# Variants of a nanobody against an MPN domain protein

The starting design was a 117-residue nanobody, modelled with its CDR2 and CDR3 loops against an MPN domain-containing protein from Chloroflexota.

Target sequence: MEKIEIGREDHQAMLEQLQAAYPLEACGIMAGKGSLVERLYPVDNQLKSPHAYKMEPNQQLKALLDLEEKGWEMLAIYHSHPMGPDVPSSLDVAQATYPDAAHVIVSLRDRQRPSVRAFQILGEVIVEIPYYLV

Starting nanobody: EVQLVESGGGLVQPGGSLTLSCAASGFTFSEYYMAWYRQAPGKKRELVAFIFSNSHALYMDSVKGRFTISRDNAKNSVYLQMNSLRAEDTAVYYCAASKRLLKDQSWGQGTLVTVSS

Backbone model:
């Protein structure tokens, strides 16, 4: 994955979802083709925690089945760091098991100016990739 | 080349239990998504359970609470513990592997599970 391209409406919808869950971590899936996001799948955080997330398993499975049916791929997993930095945590790296998907991190440390960054996590190697509004 | 060999199928009474095993070889097992599918007579092959490389597991509603998928990356093996078996669980069970989520699956030969009185 060399980049993430997302429409402005989807980008705004993601931010609204993540802000509404503050101060808890929130998460979801970006689905599409190539690098272009076609749809967001918001997923409840099963942990209900400001410091960690786990996608609710039934919603995660339904999203994966739906995107497969539509001929899409899981392009990225996104989640918020309500009070943390805009980079993957050591836990995010340790739990990264989606070799073909990017990780989109949204820091809400400054809630009026959320920071959105995208990464590939390959084992313990973190590589930042472009995040483009299209 | 991915090779998958299922075992542990057989005849069991309703309410009984079975453990299916799948031995994998030919690729770096820890980089693959693993799954169990099943195909009942006259029906399409359907997903049963899915497990990520970090052992996070997802289940179809029809088996949730009764079946447990697990993996042992050191032994290149995936398992399906099936409890509280019902007649509708009768099927050939297939181990599947892929680097892509729910796409480009490599398949085993299958193992038959029959749940009957």
């Amino acid at each position: 994955m060399e980049k993430i391209e997302i429409g402005r409406e989807d980008h705004q919808a993601m931010l609204e979802q993540l802000q509404a869950a503050y101060p808890l971590e929130a998460c979801g899936i970006m689905a599409g083709k190539g690098s272009l996001v076609e749809r967001l799948y918001p997923v409840d955080n099963q942990l209900k925690s400001p410091h960690a997330y786990k996608m609710e398993p039934n919603q995660q499975l339904k999203a994966l089945l739906d995107l497969e049916e539509k001929g899409w791929e899981m392009l990225a997993i996104y989640h918020s760091h309500p009070m943390g930095p805009d980079v993957p945590s050591s836990l995010d790296v340790a739990q990264a098991t989606y070799p073909d998907a990017a990780h989109v991190i949204v820091s809400l440390r400054d809630r009026q100016r959320p920071s959105v960054r995208a990464f590939q996590i390959l084992g313990e190697v973190i590589v930042e990739i472009p995040y483009y509004l299209v | 080349e991915v090779q998958l060999v299922e075992s542990g199928g057989g005849l069991v009474q309703p309410g009984g239990s079975l453990t299916l095993s799948c031995a994998a070889s030919g690729f770096t097992f820890s980089e693959y998504y693993m799954a169990w599918y099943r195909q009942a007579p006259g029906k399409k092959r359907e997903l049963v359970a899915f497990i990520f490389s970090n052992s996070h597991a997802l289940y179809m509603d029809s088996v949730k609470g009764r079946f447990t998928i697990s993996r042992d990356n050191a032994k290149n093996s995936v398992y399906l513990q099936m409890n509280s078996l019902r007649a509708e669980d009768t099927a050939v069970y297939y181990c599947a592997a892929s680097k892509r989520l729910l796409k480009d699956q490599s398949w085993g030969q299958g193992t038959l599970v029959t749940v009957s009185s």

Numbering is sequential along each chain and follows no antibody scheme. All structures and binding outcomes here were computed, with no affinity measurements behind them.

The nanobody lay across a target helix, with CDR2's L58 on target P57, Q60 and L61, CDR3's L102 on target L64, and framework M60 on target L65. Binder H56 and K64 added hydrogen bonds to target Q60 and N58, respectively. Nearby, binder F52 and N54 rested on Y98 and T97 of a target loop. CDR3 also reached a target strand: its R100 formed a salt bridge with target E73, its L101 met target M74, and its K103 lay against E73 while hydrogen-bonding to the backbone of target W72.

## 1. L58→N

The change L58→N in CDR2 was predicted to impair binding severely. Leucine had fitted against target P57, Q60 and L61, whereas the asparagine variant could not be placed reliably. A polar amide was probably a poor match for this largely nonpolar patch, and the starting design remained the current lead.

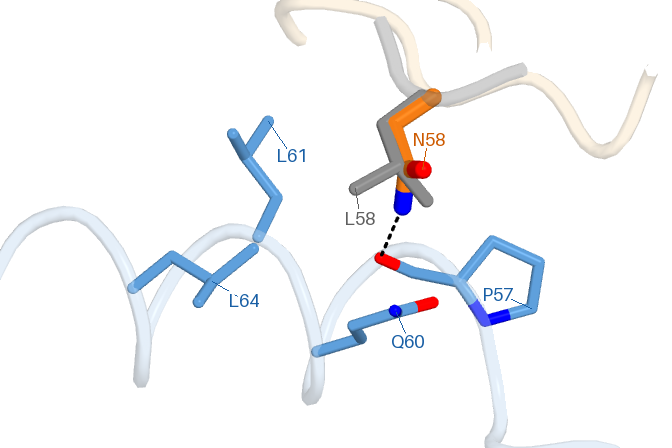
Binder L58→N beside target P57, Q60, L61 and L64, with the old side chain in gray, the new one in orange and target residues in blue. In every panel, a dashed line is a polar contact in that particular model; a bond that most other predictions lack is treated as absent in the text.

## 2. N54→L

With N54→L, also in CDR2, predicted binding was reduced. Asparagine had sat against target T97, and no dependable pose emerged with leucine. The two side chains are similar in size, which suggested that this target loop preferred a neighbor able to form hydrogen bonds.

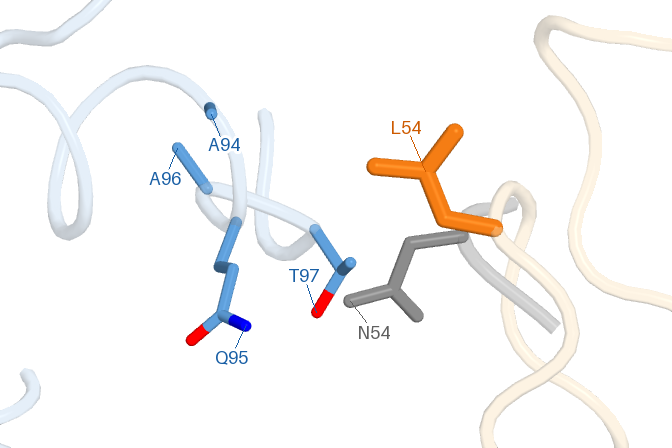
Binder N54→L near target A94, Q95, A96 and T97.

## 3. Y33→H, N54→D and K99→L

A variant with one change in each CDR, Y33→H, N54→D and K99→L, was less likely to bind, by the model. Binder Y33 had only grazed target T97, Y98 and P99, and binder K99 had scarcely reached target D100, so N54 held the firmest contact, with target T97. A negative charge there may have been unwelcome, but with three changes and an uncertain pose, the cause stayed open.

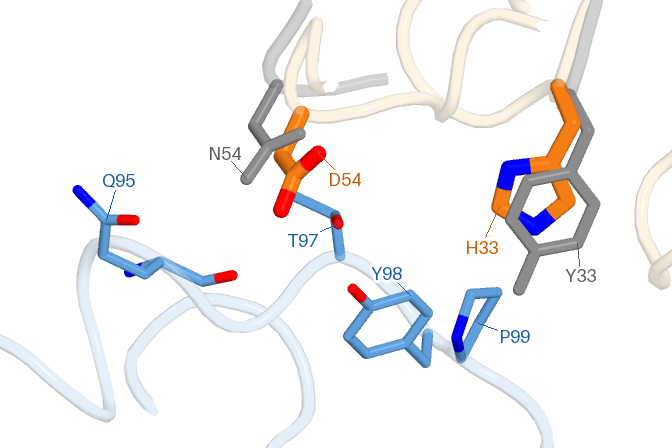
Binder Y33→H and N54→D, laid onto the earlier design's pose, with target Q95, T97, Y98 and P99.

## 4. Y33→L and K103→E

Pairing Y33→L in CDR1 with K103→E in CDR3 reduced predicted binding sharply and left no convincing complex. Lysine had bonded to the backbone of target W72 and lain against target E73. Glutamate cannot donate that hydrogen bond and would bring like charges together. This was a plausible cause, though the loss of tyrosine could have contributed.

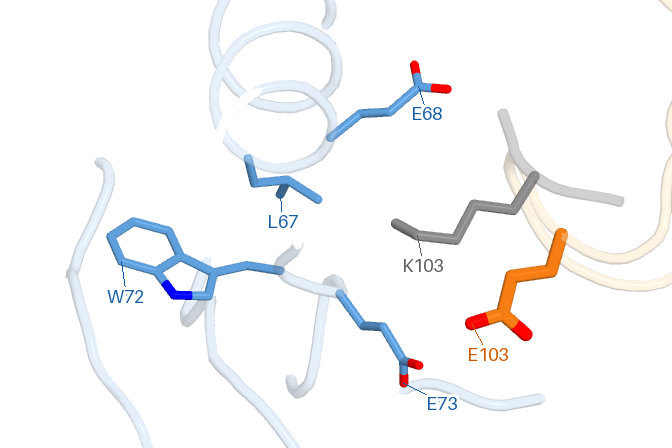
Binder K103→E among target L67, E68, W72 and E73.

## 5. R100→K and L101→P

The adjacent CDR3 changes R100→K and L101→P were predicted to improve binding over the starting design, and this variant became the current lead. Lysine kept the salt bridge to target E73 and also packed against that residue. Proline retained leucine's contact with target M74 and added target L64, and its ring may have steadied the loop. Either change, or both, could have supplied the gain.

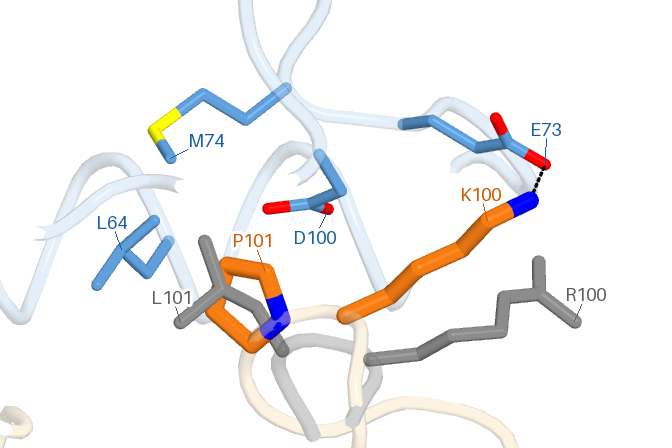
Binder L101→P and R100→K with target L64, E73, M74 and D100.

## 6. E31→S, Y33→H and L102→F

When E31→S and Y33→H in CDR1 were combined with L102→F in CDR3, predicted binding was improved, and all three were carried forward. Leucine had covered target L64 and L65, while the broader phenylalanine also reached L61 and E68. Histidine preserved the hydrogen bond to target D100 that tyrosine made in the previous lead. Serine had no lasting contact where glutamate had brushed target P99.

Elsewhere, binder K103 gained packing against target E68, and binder P101 lost it against target L64. Fuller coverage of the helix was an attractive explanation, although phenylalanine's effect was not isolated.

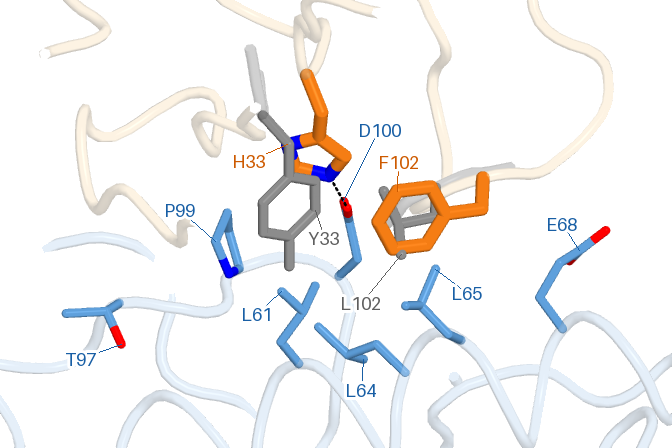
Binder L102→F and Y33→H with target L61, L64, L65, E68, T97, P99 and D100.

## 7. P101→N

P101→N in CDR3 made the nanobody much less likely to bind, by the model, and was set aside. In the current lead, proline only skimmed target E68, yet its replacement left the pose unresolved. Direct contacts did not explain so large a loss. Proline may have helped hold the neighboring CDR3 side chains in place, or asparagine may have been too polar for the site.

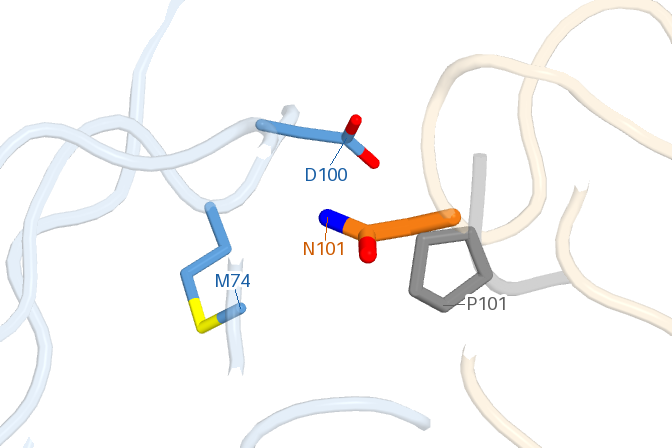
Binder P101→N near target M74 and D100.

## 8. H56→Y

After H56→Y in CDR2, predicted binding was essentially unchanged. Tyrosine kept histidine's hydrogen bond to target Q60 but gave up its packing against target Y98. The position appeared to accept either polar aromatic ring, and the current lead retained histidine.

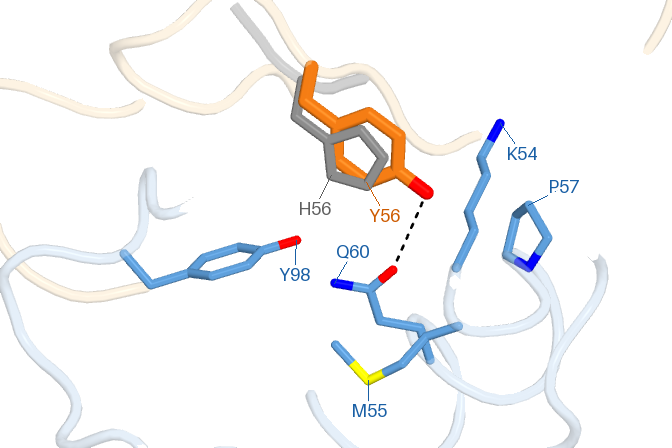
Binder H56→Y with target K54, M55, P57, Q60 and Y98.

## 9. Y59→F

Y59→F, which removed a single hydroxyl from CDR2, was predicted to impair binding greatly. Both rings made only glancing contact with target N58 and L61, so the interface offered no explanation. The hydroxyl might have supported the nanobody's own structure, and tyrosine stayed.

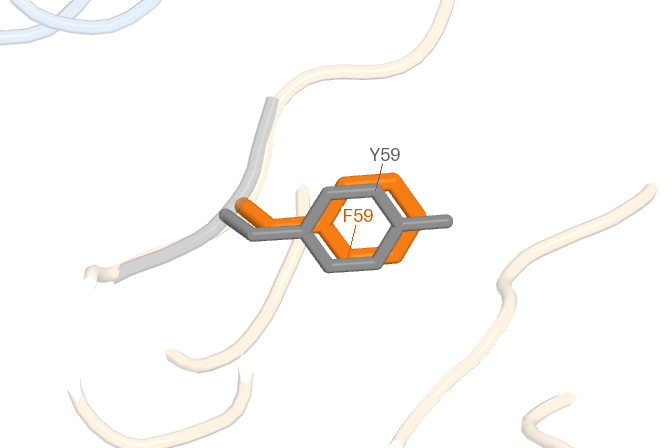
Binder Y59→F, with no target residue close enough to be drawn.

## 10. K100→R and K103→R

With K100→R and K103→R in CDR3, predicted binding fell far below that of the current lead. Binder R100 formed salt bridges with target E73 and D100, where lysine had paired only with E73. Binder R103 also paired with E73, but lost lysine's contacts with target E68, including a salt bridge, and its hydrogen bond to the target W72 backbone.

New contacts from binder H33 and F52 to target T97, and from binder M60 to target L65, did not compensate. Charge alone was evidently insufficient: arginine's flat, bulky tip probably fitted less well than lysine's at one or both positions.

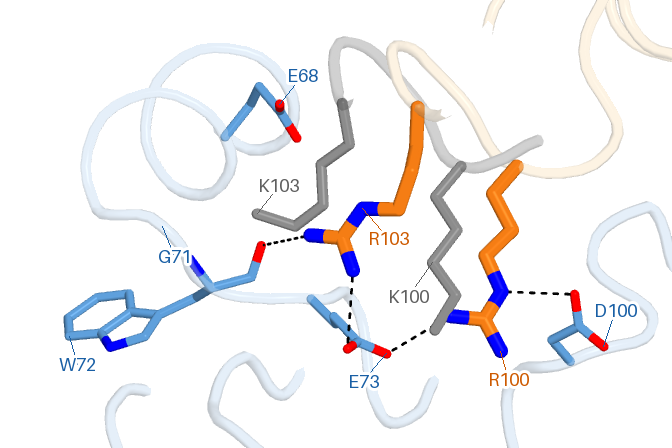
Binder K103→R and K100→R with target E68, G71, W72, E73 and D100.

## 11. F52→L and K103→Y

Together, F52→L in CDR2 and K103→Y in CDR3 were predicted to impair binding heavily, with no trustworthy pose. Phenylalanine had leaned on target Y98, and lysine had engaged target E68, W72 and E73. An uncharged tyrosine could not replace the E68 salt bridge, a likely cost that could not be separated from leucine's effect.

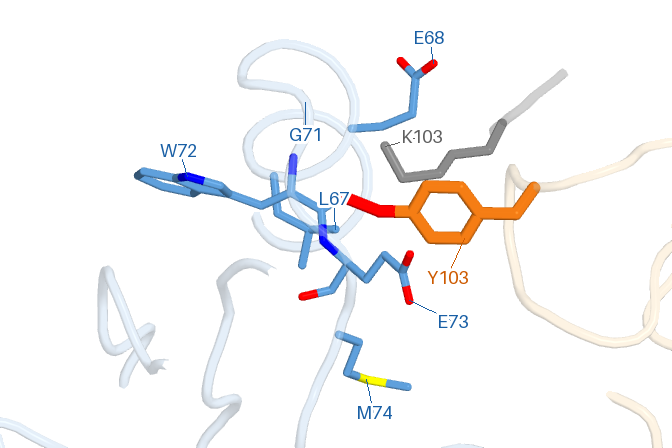
Binder K103→Y among target L67, E68, G71, W72, E73 and M74.

## 12. S53→N, L58→F and Y59→F

Three CDR2 changes, S53→N, L58→F and Y59→F, gave a variant that was far less likely to bind, by the model, and had no settled orientation. Serine had been only marginally in contact with target P99. Phenylalanine may have crowded leucine's place against target P57, Q60 and L61, but Y59→F had been very costly alone, so little could be concluded about its companions.

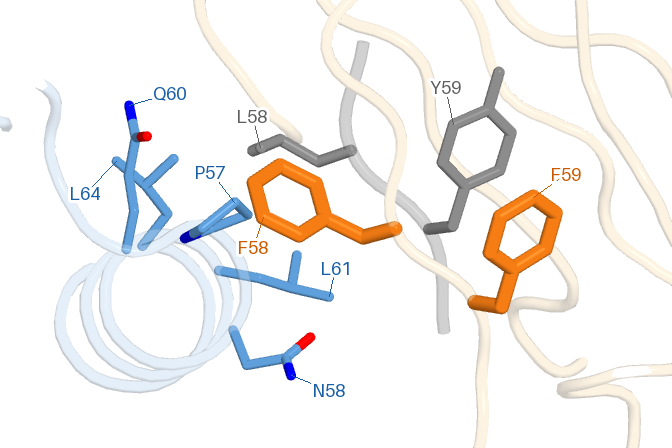
Binder L58→F and Y59→F with target P57, N58, Q60, L61 and L64.

## 13. N54→S and P101→N

For N54→S in CDR2 with P101→N in CDR3, predicted binding was strongly reduced, and the complex could not be modelled with confidence. In the current lead, binder N54 packed against target T97 and hydrogen-bonded to its backbone, which the shorter serine might not reach. However, the proline replacement had already caused a large loss by itself.

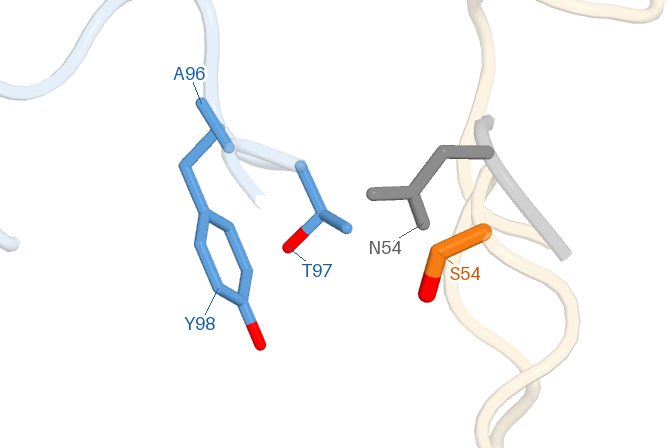
Binder N54→S beside target A96, T97 and Y98.

## 14. F52→T

The single CDR2 change F52→T was predicted to improve binding, making this variant the current lead. Phenylalanine had packed against target Y98, whereas the smaller, branched threonine met both T97 and Y98. Binder H33 and P101 also gained contact with Y98, and P101 returned to target L64.

Binder H56 lost its hydrogen bond to target Q60, and binder K100 lost its packing against target E73 while keeping the salt bridge. Removing the bulky ring probably let the target loop settle more closely among the CDRs, outweighing those losses.

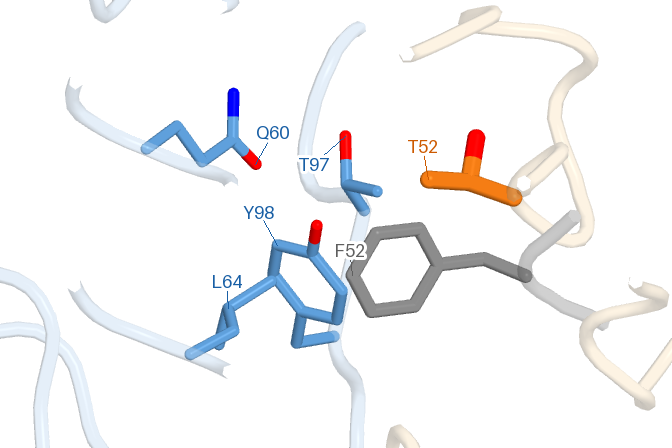
Binder F52→T with target Q60, L64, T97 and Y98.

## 15. F102→Y

Adding a hydroxyl to CDR3 through F102→Y greatly reduced predicted binding, so phenylalanine was kept. Its ring had lain across target L61, L64, L65 and E68, while the tyrosine variant found no reliable placement. The hydroxyl may have clashed with the helix or been buried among leucines without a hydrogen-bonding partner.

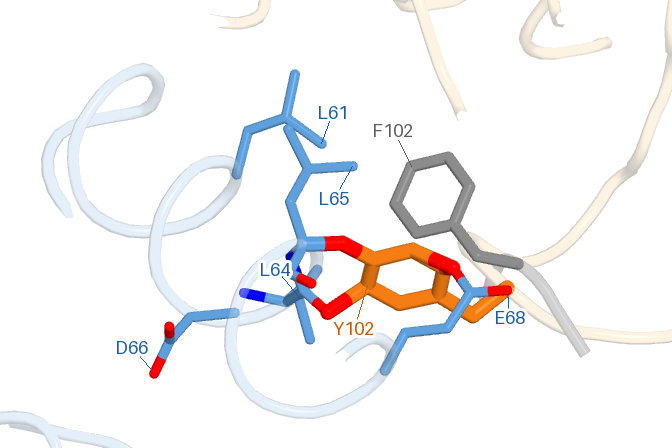
Binder F102→Y with target L61, L64, L65, D66 and E68.

## 16. N54→D and K100→G

The variant carrying N54→D in CDR2 and K100→G in CDR3 was much less likely to bind, by the model, and its pose was uncertain. In the current lead, asparagine hydrogen-bonded to target T97 and the backbone of A96, while lysine paired with target E73 and rested on D100. Aspartate lacks the amide's hydrogen-bond donor, and glycine cannot make the salt bridge, so either could have been responsible.

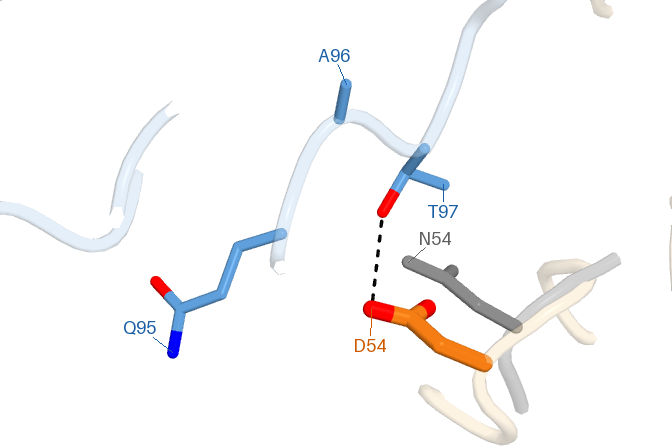
Binder N54→D beside target Q95, A96 and T97.

## 17. N54→H and Y59→D

In CDR2, N54→H with Y59→D was predicted to impair binding severely, and no clear pose resulted. Histidine may have been unable to match asparagine's hydrogen bonds to target A96 and T97. Binder Y59, though only at the edge of target N58 and L61, had already been sensitive to a milder change, so the loss could not be assigned to one position.

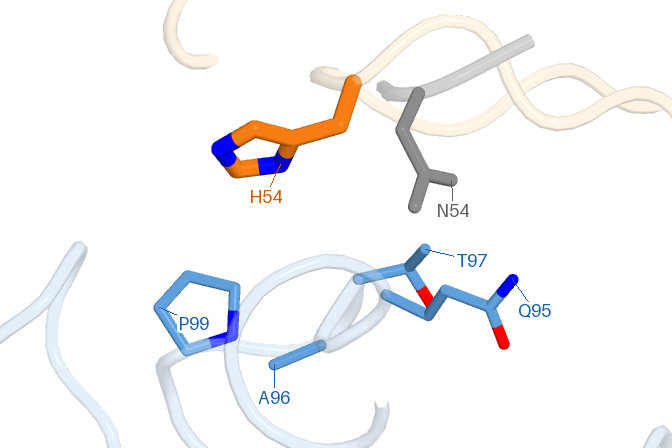
Binder N54→H near target Q95, A96, T97 and P99.

## The best design and what the predictions favor

Variant 14 ranked highest, with a confidently modelled interface and much better predicted binding than the start. It carried E31→S, Y33→H, F52→T, R100→K, L101→P and L102→F.

Final nanobody: EVQLVESGGGLVQPGGSLTLSCAASGFTFSSYHMAWYRQAPGKKRELVAFITSNSHALYMDSVKGRFTISRDNAKNSVYLQMNSLRAEDTAVYYCAASKKPFKDQSWGQGTLVTVSS

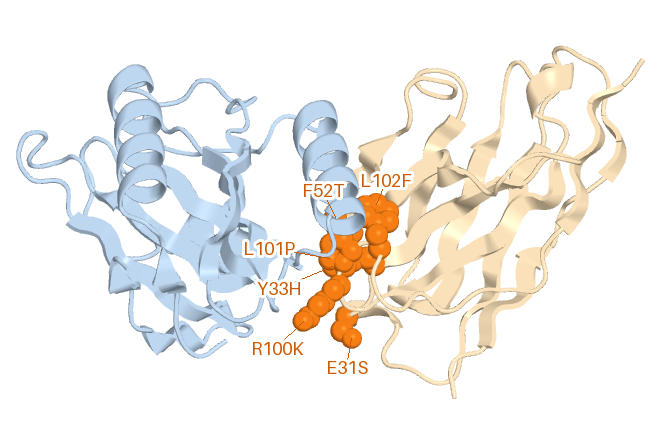
The whole final complex, with the target in pale blue, the binder in pale orange and side chains that differ from the start as orange spheres.

Against the target helix, the predictions favored nonpolar side chains: leucine at binder position 58 and phenylalanine at 102, supported by framework L47 and M60. Beside target E68 and E73, they favored lysines at binder positions 100 and 103, with proline at 101. At the target loop from A96 to Y98, they favored a compact threonine at binder position 52 and a hydrogen-bonding asparagine at 54, with binder H33 alongside. Position 56 tolerated histidine or tyrosine.

Single changes argued against asparagine at binder positions 58 and 101, leucine at 54, a hydroxyl on the ring at 102, and removal of the Y59 hydroxyl. Combined changes argued, less directly, against other replacements of N54 and against exchanging the two lysines, even for arginines. Overall, the model preferred a binder that kept polar groups off the helix's leucines, reached the nearby glutamates with lysines, and left room for the target loop.